User: The target is hydrogenase maturation factor HypA: MHEMSLASALMEEIDRISRQNNILRIDEVELRIGVLKQVVPQVMEEAFRAVSLGTLAEGAILRQVEIGARALCEDCGMEFVPAPDDFLCPVCGKFSRNLLEGDEILLGSLTCVT
The starting binder is: RRTMSFPPPNARRVARFDVDGRRYLMWMSKDGKRAFIQVLYPSPDGLGYFPADPGVWLTLEEFDAVYEALRAAQ

This is the structural model for those sequences.
């Protein structure tokens, strides 16, 4: 994962939302990060600080929330917690990569002044 | 000062699926009567997914009605 590219994409999304809502300043950005994406939080924070310079989000706090992985066994219907190298259902033993969450990076919230 | 939340923070995610390069997430309300549909687009580099639009809350009956309307328009 390239944290700088992700930070740029996040800033573009923040800009779009800000125009649509007449936002004057962003004070905090909540980013929800799936554990399977293996993002390095310090690198992500530094990347966001760099891309936000000179924007309405300059100086904003980037709050990074880890989202655990959940998978659904399609055979028995049980939800389970996979690991990067272990996608076996603990009940029936079948392999499933049907992820409900844990492999995305999502914008969770913006705290702002309008 | 206000906070804008994109998925409801207490909603349970109940489905994920991809159609034509877009990702759809479904979240269930606390009372179980409405689902929230969120559409995500990949970032230009393909590394992340971000909401492009506000989502929508619908009941199962409302989902059925939308589906029937689309089918009738075909």
């Amino acid at each position: 994962m390239h944290e700088m590219s992700l930070a740029s994409a996040l800033m573009e999304e923040i800009d779009r939302i800000s125009r649509q809502n007449n936002i004057l300043r962003i004070d905090e950005v909540e980013l929800r990060i799936g554990v399977l994406k293996q993002v390095v939080p310090q690198v992500m924070e530094e990347a966001f600080r760099a891309v936000s310079l000179g924007t309405l989000a300059e100086g904003a706090i980037l709050r990074q929330v880890e989202i655990g992985a959940r998978a659904l066994c399609e055979d028995c219907g049980m939800e389970f917690v996979p690991a990067p190298d272990d996608f076996l259902c603990p009940v029936c033993g079948k392999f499933s990569r049907n992820l409900l969450e844990g492999d995305e990076i999502l914008l969770g919230s913006l705290t702002c002044v309008t | 000062r206000r906070t804008m939340s994109f998925p409801p923070p207490n909603a349970r995610r109940v489905a994920r699926f991809d159609v034509d390069g877009r990702r759809y997430l479904m979240w269930m309300s606390k009372d179980g009567k409405r689902a929230f549909i969120q559409v995500l687009y990949p970032s230009p580099d393909g590394l992340g997914y971000f909401p492009a639009d506000p989502g929508v809350w619908l009941t199962l009956e409302e989902f059925d009605a939308v589906y029937e309307a689309l089918r009738a328009a075909q």

Advisor: All structures and binding effects here are predicted from modelled interfaces, not measured.

User: Binder Pro7 rests against target Gly108. Does Pro7 to Ala strengthen the binder's hold?

Advisor: No, predicted binding stays roughly where it was, so the starting design remains the incumbent. Alanine's backbone hydrogen-bonds to target Arg32 and Gly108, apparently without net benefit.

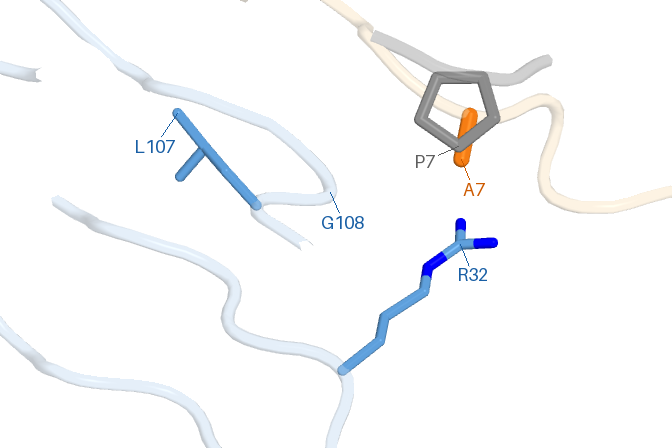
Pro7 to Ala near target Arg32 and Gly108, with the old side chain gray, the new one orange and target residues blue. The close-ups each come from a single predicted structure, whose polar contacts are dashed; the text counts only contacts that most of the models share.

User: Is a variant with Phe6 to Met and Val14 to Leu tighter or looser? Phe6 contacts target Ile17 and the Leu107 to Leu110 stretch; Val14 grazes target Leu100.

Advisor: Looser, in the prediction. Neither new residue can be placed reliably. Losing the aromatic ring may matter, but the substitutions cannot be separated.

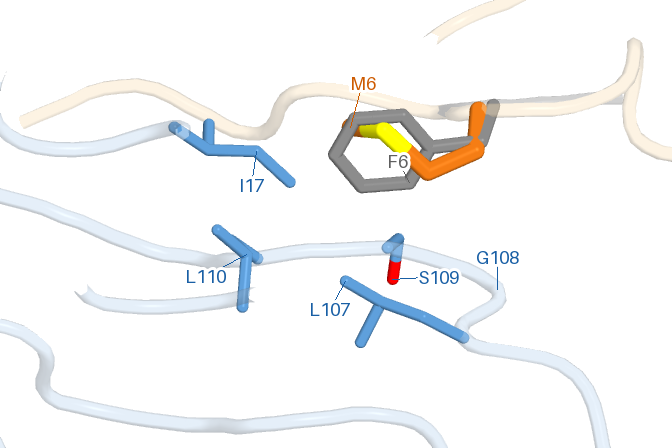
Phe6 to Met beside target Ile17, Leu107 and Leu110.

User: Would Arg1 to Glu, Arg2 to Glu and Thr3 to Ser make the binder better? Arg1 and Thr3 touch target Thr111; Arg2 meets target Cys112 and Thr114.

Advisor: Probably not; it looks worse. The new residues' positions are uncertain, though added negative charge could be unwelcome near target Asp27.

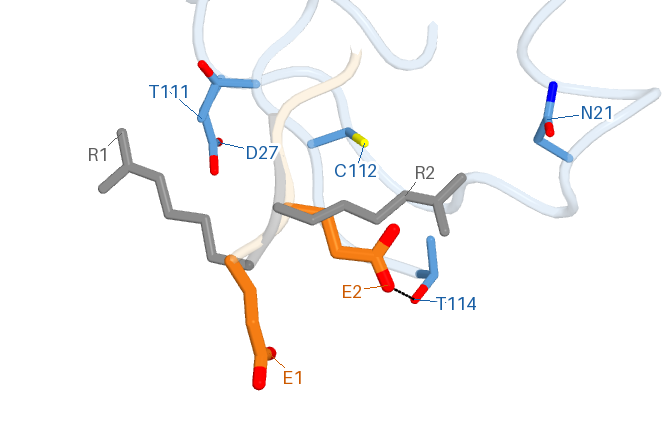
Arg1 to Glu and Arg2 to Glu near target Asp27, Thr111 and Cys112.

User: Do Pro9 to Asp, Met26 to Phe and Gly48 to Leu strengthen binding? The first two lack steady target contacts, and Gly48 brushes target Leu6.

Advisor: Yes, predicted binding strengthens, and this becomes the incumbent. Leu48 reaches from its loop to target Leu6, Ala9, Leu10 and Ile105, while Asp9 and Phe26 find no steady partners. Covering that hydrophobic patch between helix and strand plausibly helps, although this variant alone cannot assign credit.

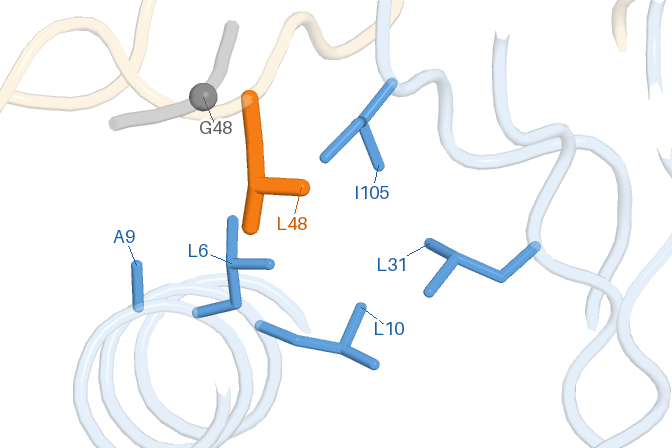
Gly48 to Leu among target Leu6, Ala9, Leu10 and Ile105.

User: Binder Arg23 forms a salt bridge with target Glu104. Is the Arg23 to Glu variant tighter or looser?

Advisor: It is predicted to be looser. Glu23 has no dependable placement, but replacing an attractive charge pair with two acids is a likely cause.

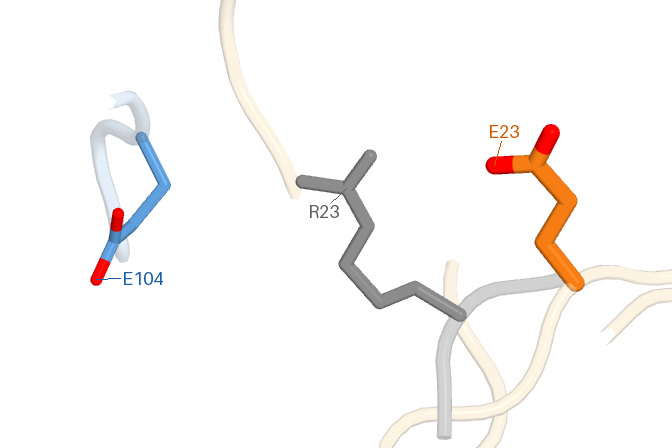
Arg23 to Glu beside target Glu104.

User: Would Leu48 to Arg improve the binder? The leucine covers target Leu6, Ala9, Leu10 and Ile105.

Advisor: Probably not; it looks worse. Arginine keeps only target Leu6, and binder Tyr49 loses its backbone hydrogen bond to target Ile105. A charged group seems poorly suited to this greasy patch.

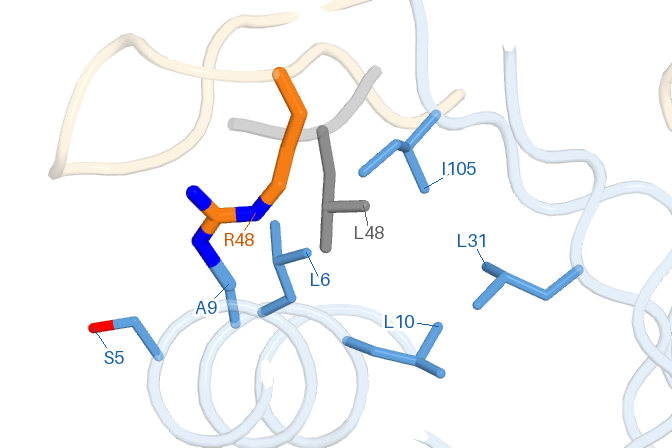
Leu48 to Arg near target Leu6, Leu10 and Ile105.

User: Do Arg2 to Ala and Arg16 to Leu strengthen the hold? Arg2 pairs backbones with target Cys112; binder Arg16 contacts target Leu99 and salt-bridges to Asp103 and Glu104.

Advisor: No, computed binding gets weaker. Ala2 keeps the backbone bond, but Leu16 merely leans on target Glu104, and binder Arg23 loses its bridge too. Lost charge pairing is the likelier explanation, though it is not isolated.

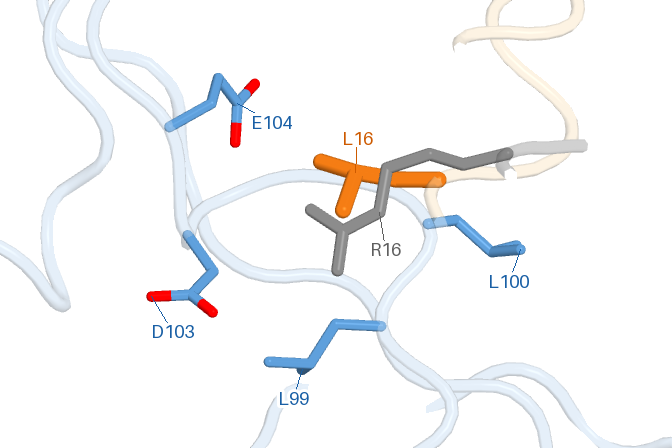
Arg16 to Leu near target Leu99, Asp103 and Glu104.

User: Is Pro7 to Ala with Tyr41 to Arg tighter or looser than the incumbent? Pro7 lies against target Arg32 and Gly108; Tyr41 has no steady partner.

Advisor: Tighter, by prediction, and both substitutions are carried forward. Ala7 only skims the same residues, while Arg41 salt-bridges to target Glu13 despite lying near target Arg16. Since Ala7 alone was neutral earlier, the new charge pair probably contributes.

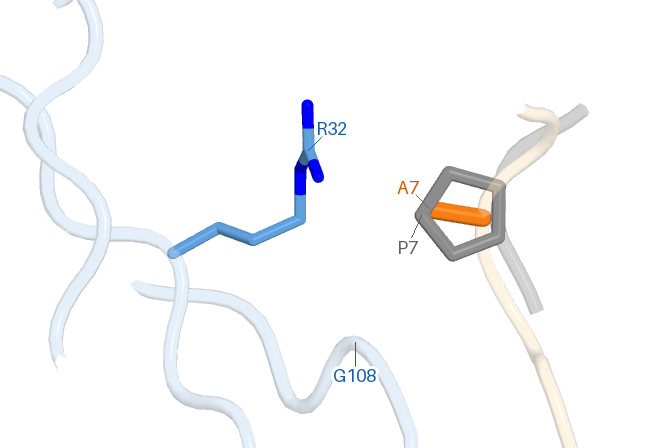
Pro7 to Ala beside target Arg32 and Gly108.

User: Would Ala7 to Ile and Leu48 to Gly make it better? Ala7 skims target Arg32 and Gly108; Leu48 covers the hydrophobic patch.

Advisor: Probably not; it looks worse. Ile7 settles against target Arg32, Leu106 and Gly108, but Gly48 scarcely reaches the patch. The added packing seemingly cannot repay the missing leucine.

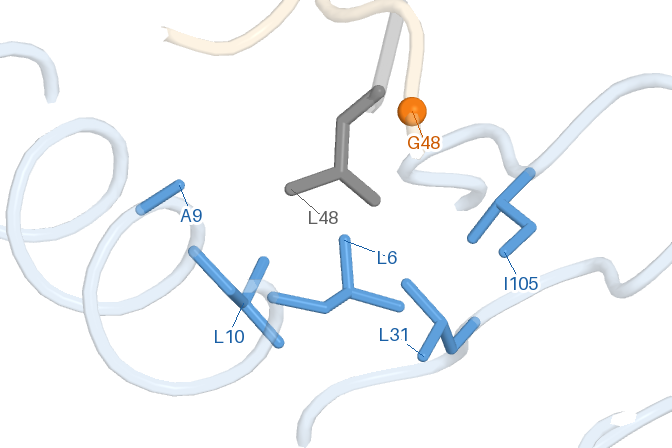
Leu48 to Gly near target Leu6, Ala9, Leu10 and Ile105.

User: Does Arg23 to Asn, at the salt bridge to target Glu104, strengthen binding?

Advisor: No, predicted binding gets far weaker. Asn23 makes no lasting contact, and binder Arg16 loses its hydrogen bond to target Leu99. With both acidic and neutral replacements faring worse, this position appears to need reach and positive charge.

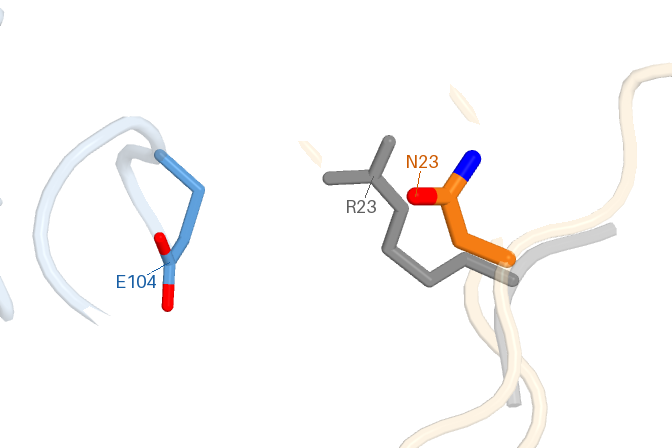
Arg23 to Asn beside target Glu104.

User: Is Phe6 to Tyr with Ala15 to Ile tighter or looser? Phe6 lies along target Leu107 through Leu110; Ala15 grazes target Leu100.

Advisor: Looser, as modelled. Tyr6 keeps the backbone bond to target Gly108 but loses Leu110, Ile15 has no steady contact, and binder Met4 leaves target Ile17. The hydroxyl may fit this nonpolar site poorly, though Ile15 could also be responsible.

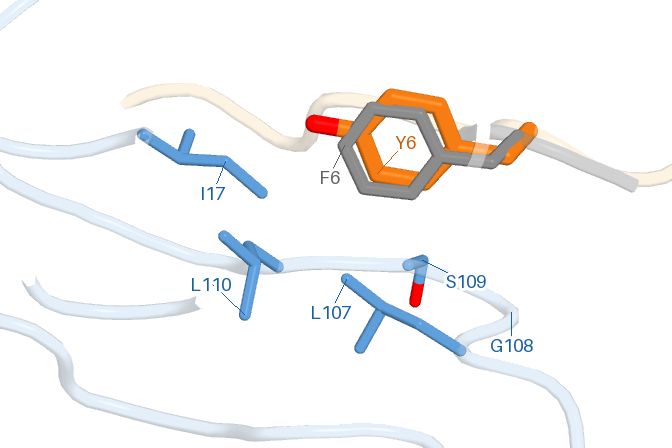
Phe6 to Tyr near target Ile17, Gly108 and Leu110.

User: Would Phe6 to Arg, Leu47 to Tyr and Phe50 to Asn help? Phe6 lines that same strand, Leu47 touches target Ser5 and Leu6, and Phe50 meets target Leu10, Glu13 and Leu107.

Advisor: Probably not; it looks far worse. Arg6 retains only its backbone bond, Tyr47 touches only target Leu6, and Asn50 just hydrogen-bonds to target Glu13. The combined loss of hydrophobic packing probably explains it.

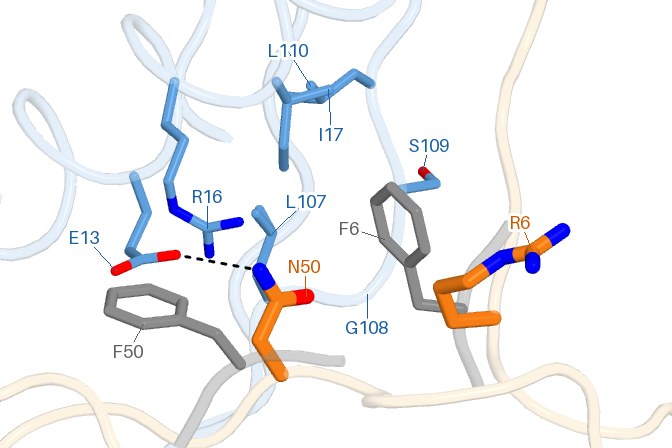
Phe6 to Arg and Phe50 to Asn near target Glu13, Leu107 and Gly108.

User: Binder Leu25 brushes target Glu104. Does Leu25 to Tyr strengthen the hold?

Advisor: No, predicted binding stays about level, so the incumbent stands. Tyr25 reaches target Leu106, and binder Arg23 gains a bridge to target Asp103, but binder Arg16 loses its bridge to target Glu104. These shifts may cancel.

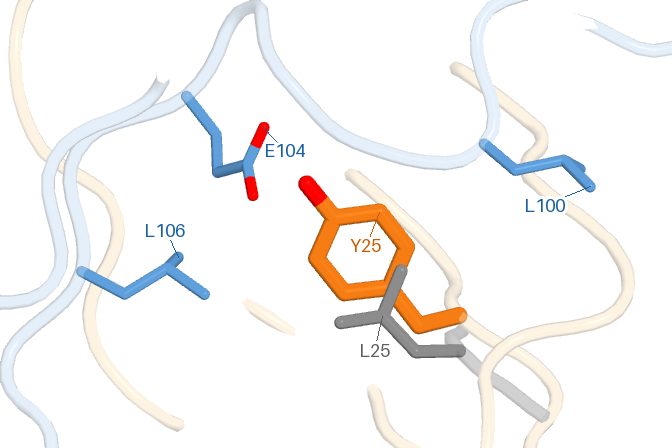
Leu25 to Tyr near target Glu104 and Leu106.

User: Is the variant with Arg1 to Phe, Leu40 to Ile and Leu48 to Gln tighter or looser? Arg1 bridges to target Asp27 and touches Thr111, Leu40 grazes target Leu106, and Leu48 covers the patch.

Advisor: It is expected to be looser. Phe1 moves to target Val113, Ile40 presses on target Leu106, and Gln48 keeps only target Leu6. Binder Asp9 gains a bridge to target Arg32, while those from positions 1 and 41 vanish. Uncovering the patch is one plausible cause among several.

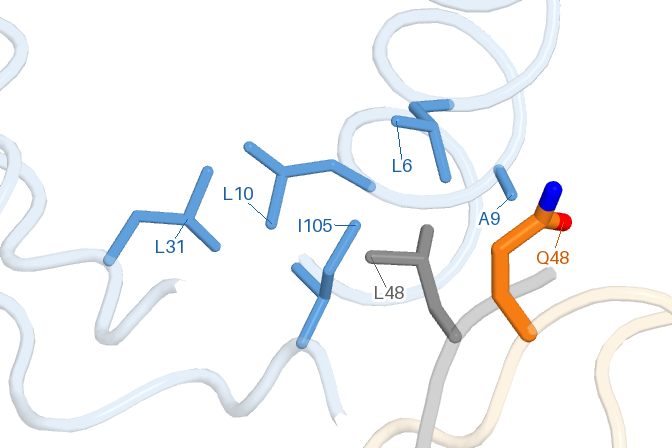
Leu48 to Gln near target Leu6, Leu10 and Ile105.

User: Would Arg2 to Asn and Tyr49 to Met improve things? Arg2 pairs backbones with target Cys112; Tyr49 does so with target Ile105 and Leu107 while touching Glu104 and Leu106.

Advisor: Probably not; it looks unchanged, and neither is kept. Of those contacts, only the bond to target Leu107 disappears, suggesting that these positions depend little on the particular side chain.

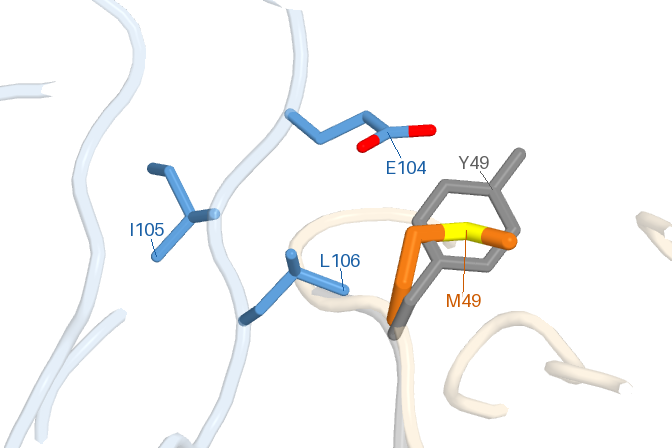
Tyr49 to Met along target Glu104, Ile105 and Leu106.

User: Do Thr3 to Ile and Leu25 to Tyr strengthen binding? Thr3 hydrogen-bonds to target Thr111; Leu25 brushes target Glu104.

Advisor: No, computed binding hardly moves, and the incumbent stays. Ile3 gives up that bond, Tyr25 again reaches target Leu106, and binder Arg13 and Arg16 lose hydrogen bonds to the target's backbone. Those bonds may be dispensable, or offset by the new packing.

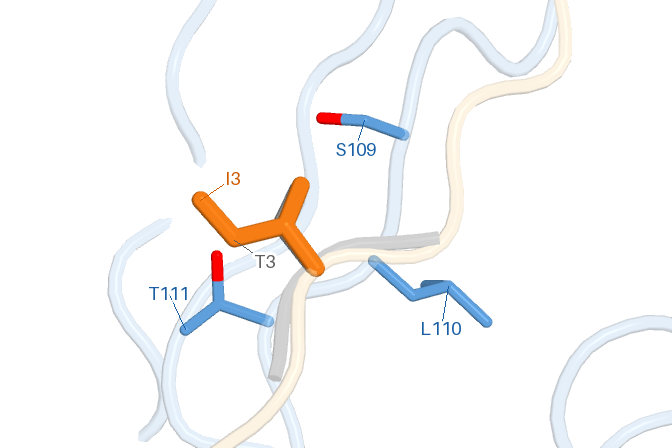
Thr3 to Ile beside target Ser109, Leu110 and Thr111.

User: Binder Phe50 sits against target Leu10, Glu13 and Leu107. Is Phe50 to Val tighter or looser?

Advisor: Far tighter, in the prediction, making it the incumbent. Val50 keeps target Glu13 and Leu107, and binder Ser43 now meets that glutamate, while binder Met4 loses target Ile17 and Asn21. The contacts don't explain so large a gain; perhaps compact, strand-favoring valine seats its strand better.

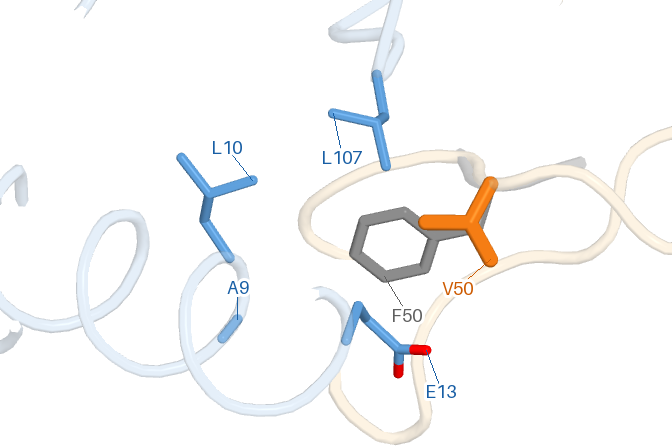
Phe50 to Val near target Leu10, Glu13 and Leu107.

User: Which design is best overall, and what does this target want?

Advisor: The best carries Pro7 to Ala, Pro9 to Asp, Met26 to Phe, Tyr41 to Arg, Gly48 to Leu and Phe50 to Val, and is predicted to bind far better than the start: RRTMSFAPDNARRVARFDVDGRRYLFWMSKDGKRAFIQVLRPSPDGLLYVPADPGVWLTLEEFDAVYEALRAAQ

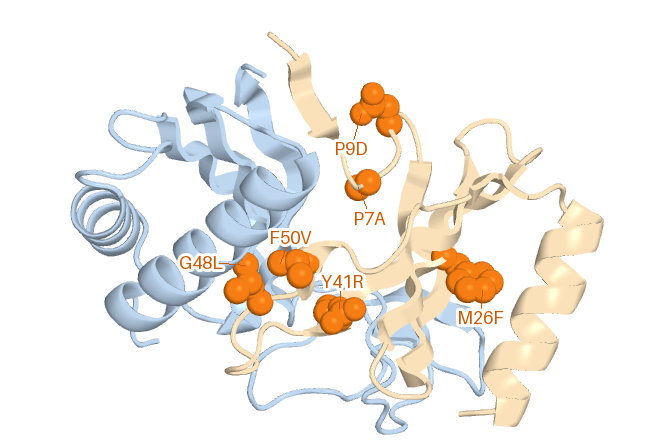
The final complex, with the target pale blue, the binder pale orange and side chains that differ from the start as orange spheres.

The predictions favor backbone pairing along the target's Ile105 to Cys112 stretch, through binder positions 2, 4, 6 and 49. Around it they favor well-fitted hydrophobic side chains: leucine at 48 on the patch between helix and strand, valine rather than phenylalanine at 50, and probably phenylalanine at 6, although that was never changed alone.

They also favor arginines facing target Asp103 and Glu104, most clearly at binder position 23, with 13 and 16 alongside. Arg41 may help, but its bridge is not among the final design's contacts. Binder positions 2, 3, 25 and 49 tolerate some change. Avoid removing positive charge opposite the acidic pair, stripping the packing at 6, or putting glycine or a polar side chain at 48.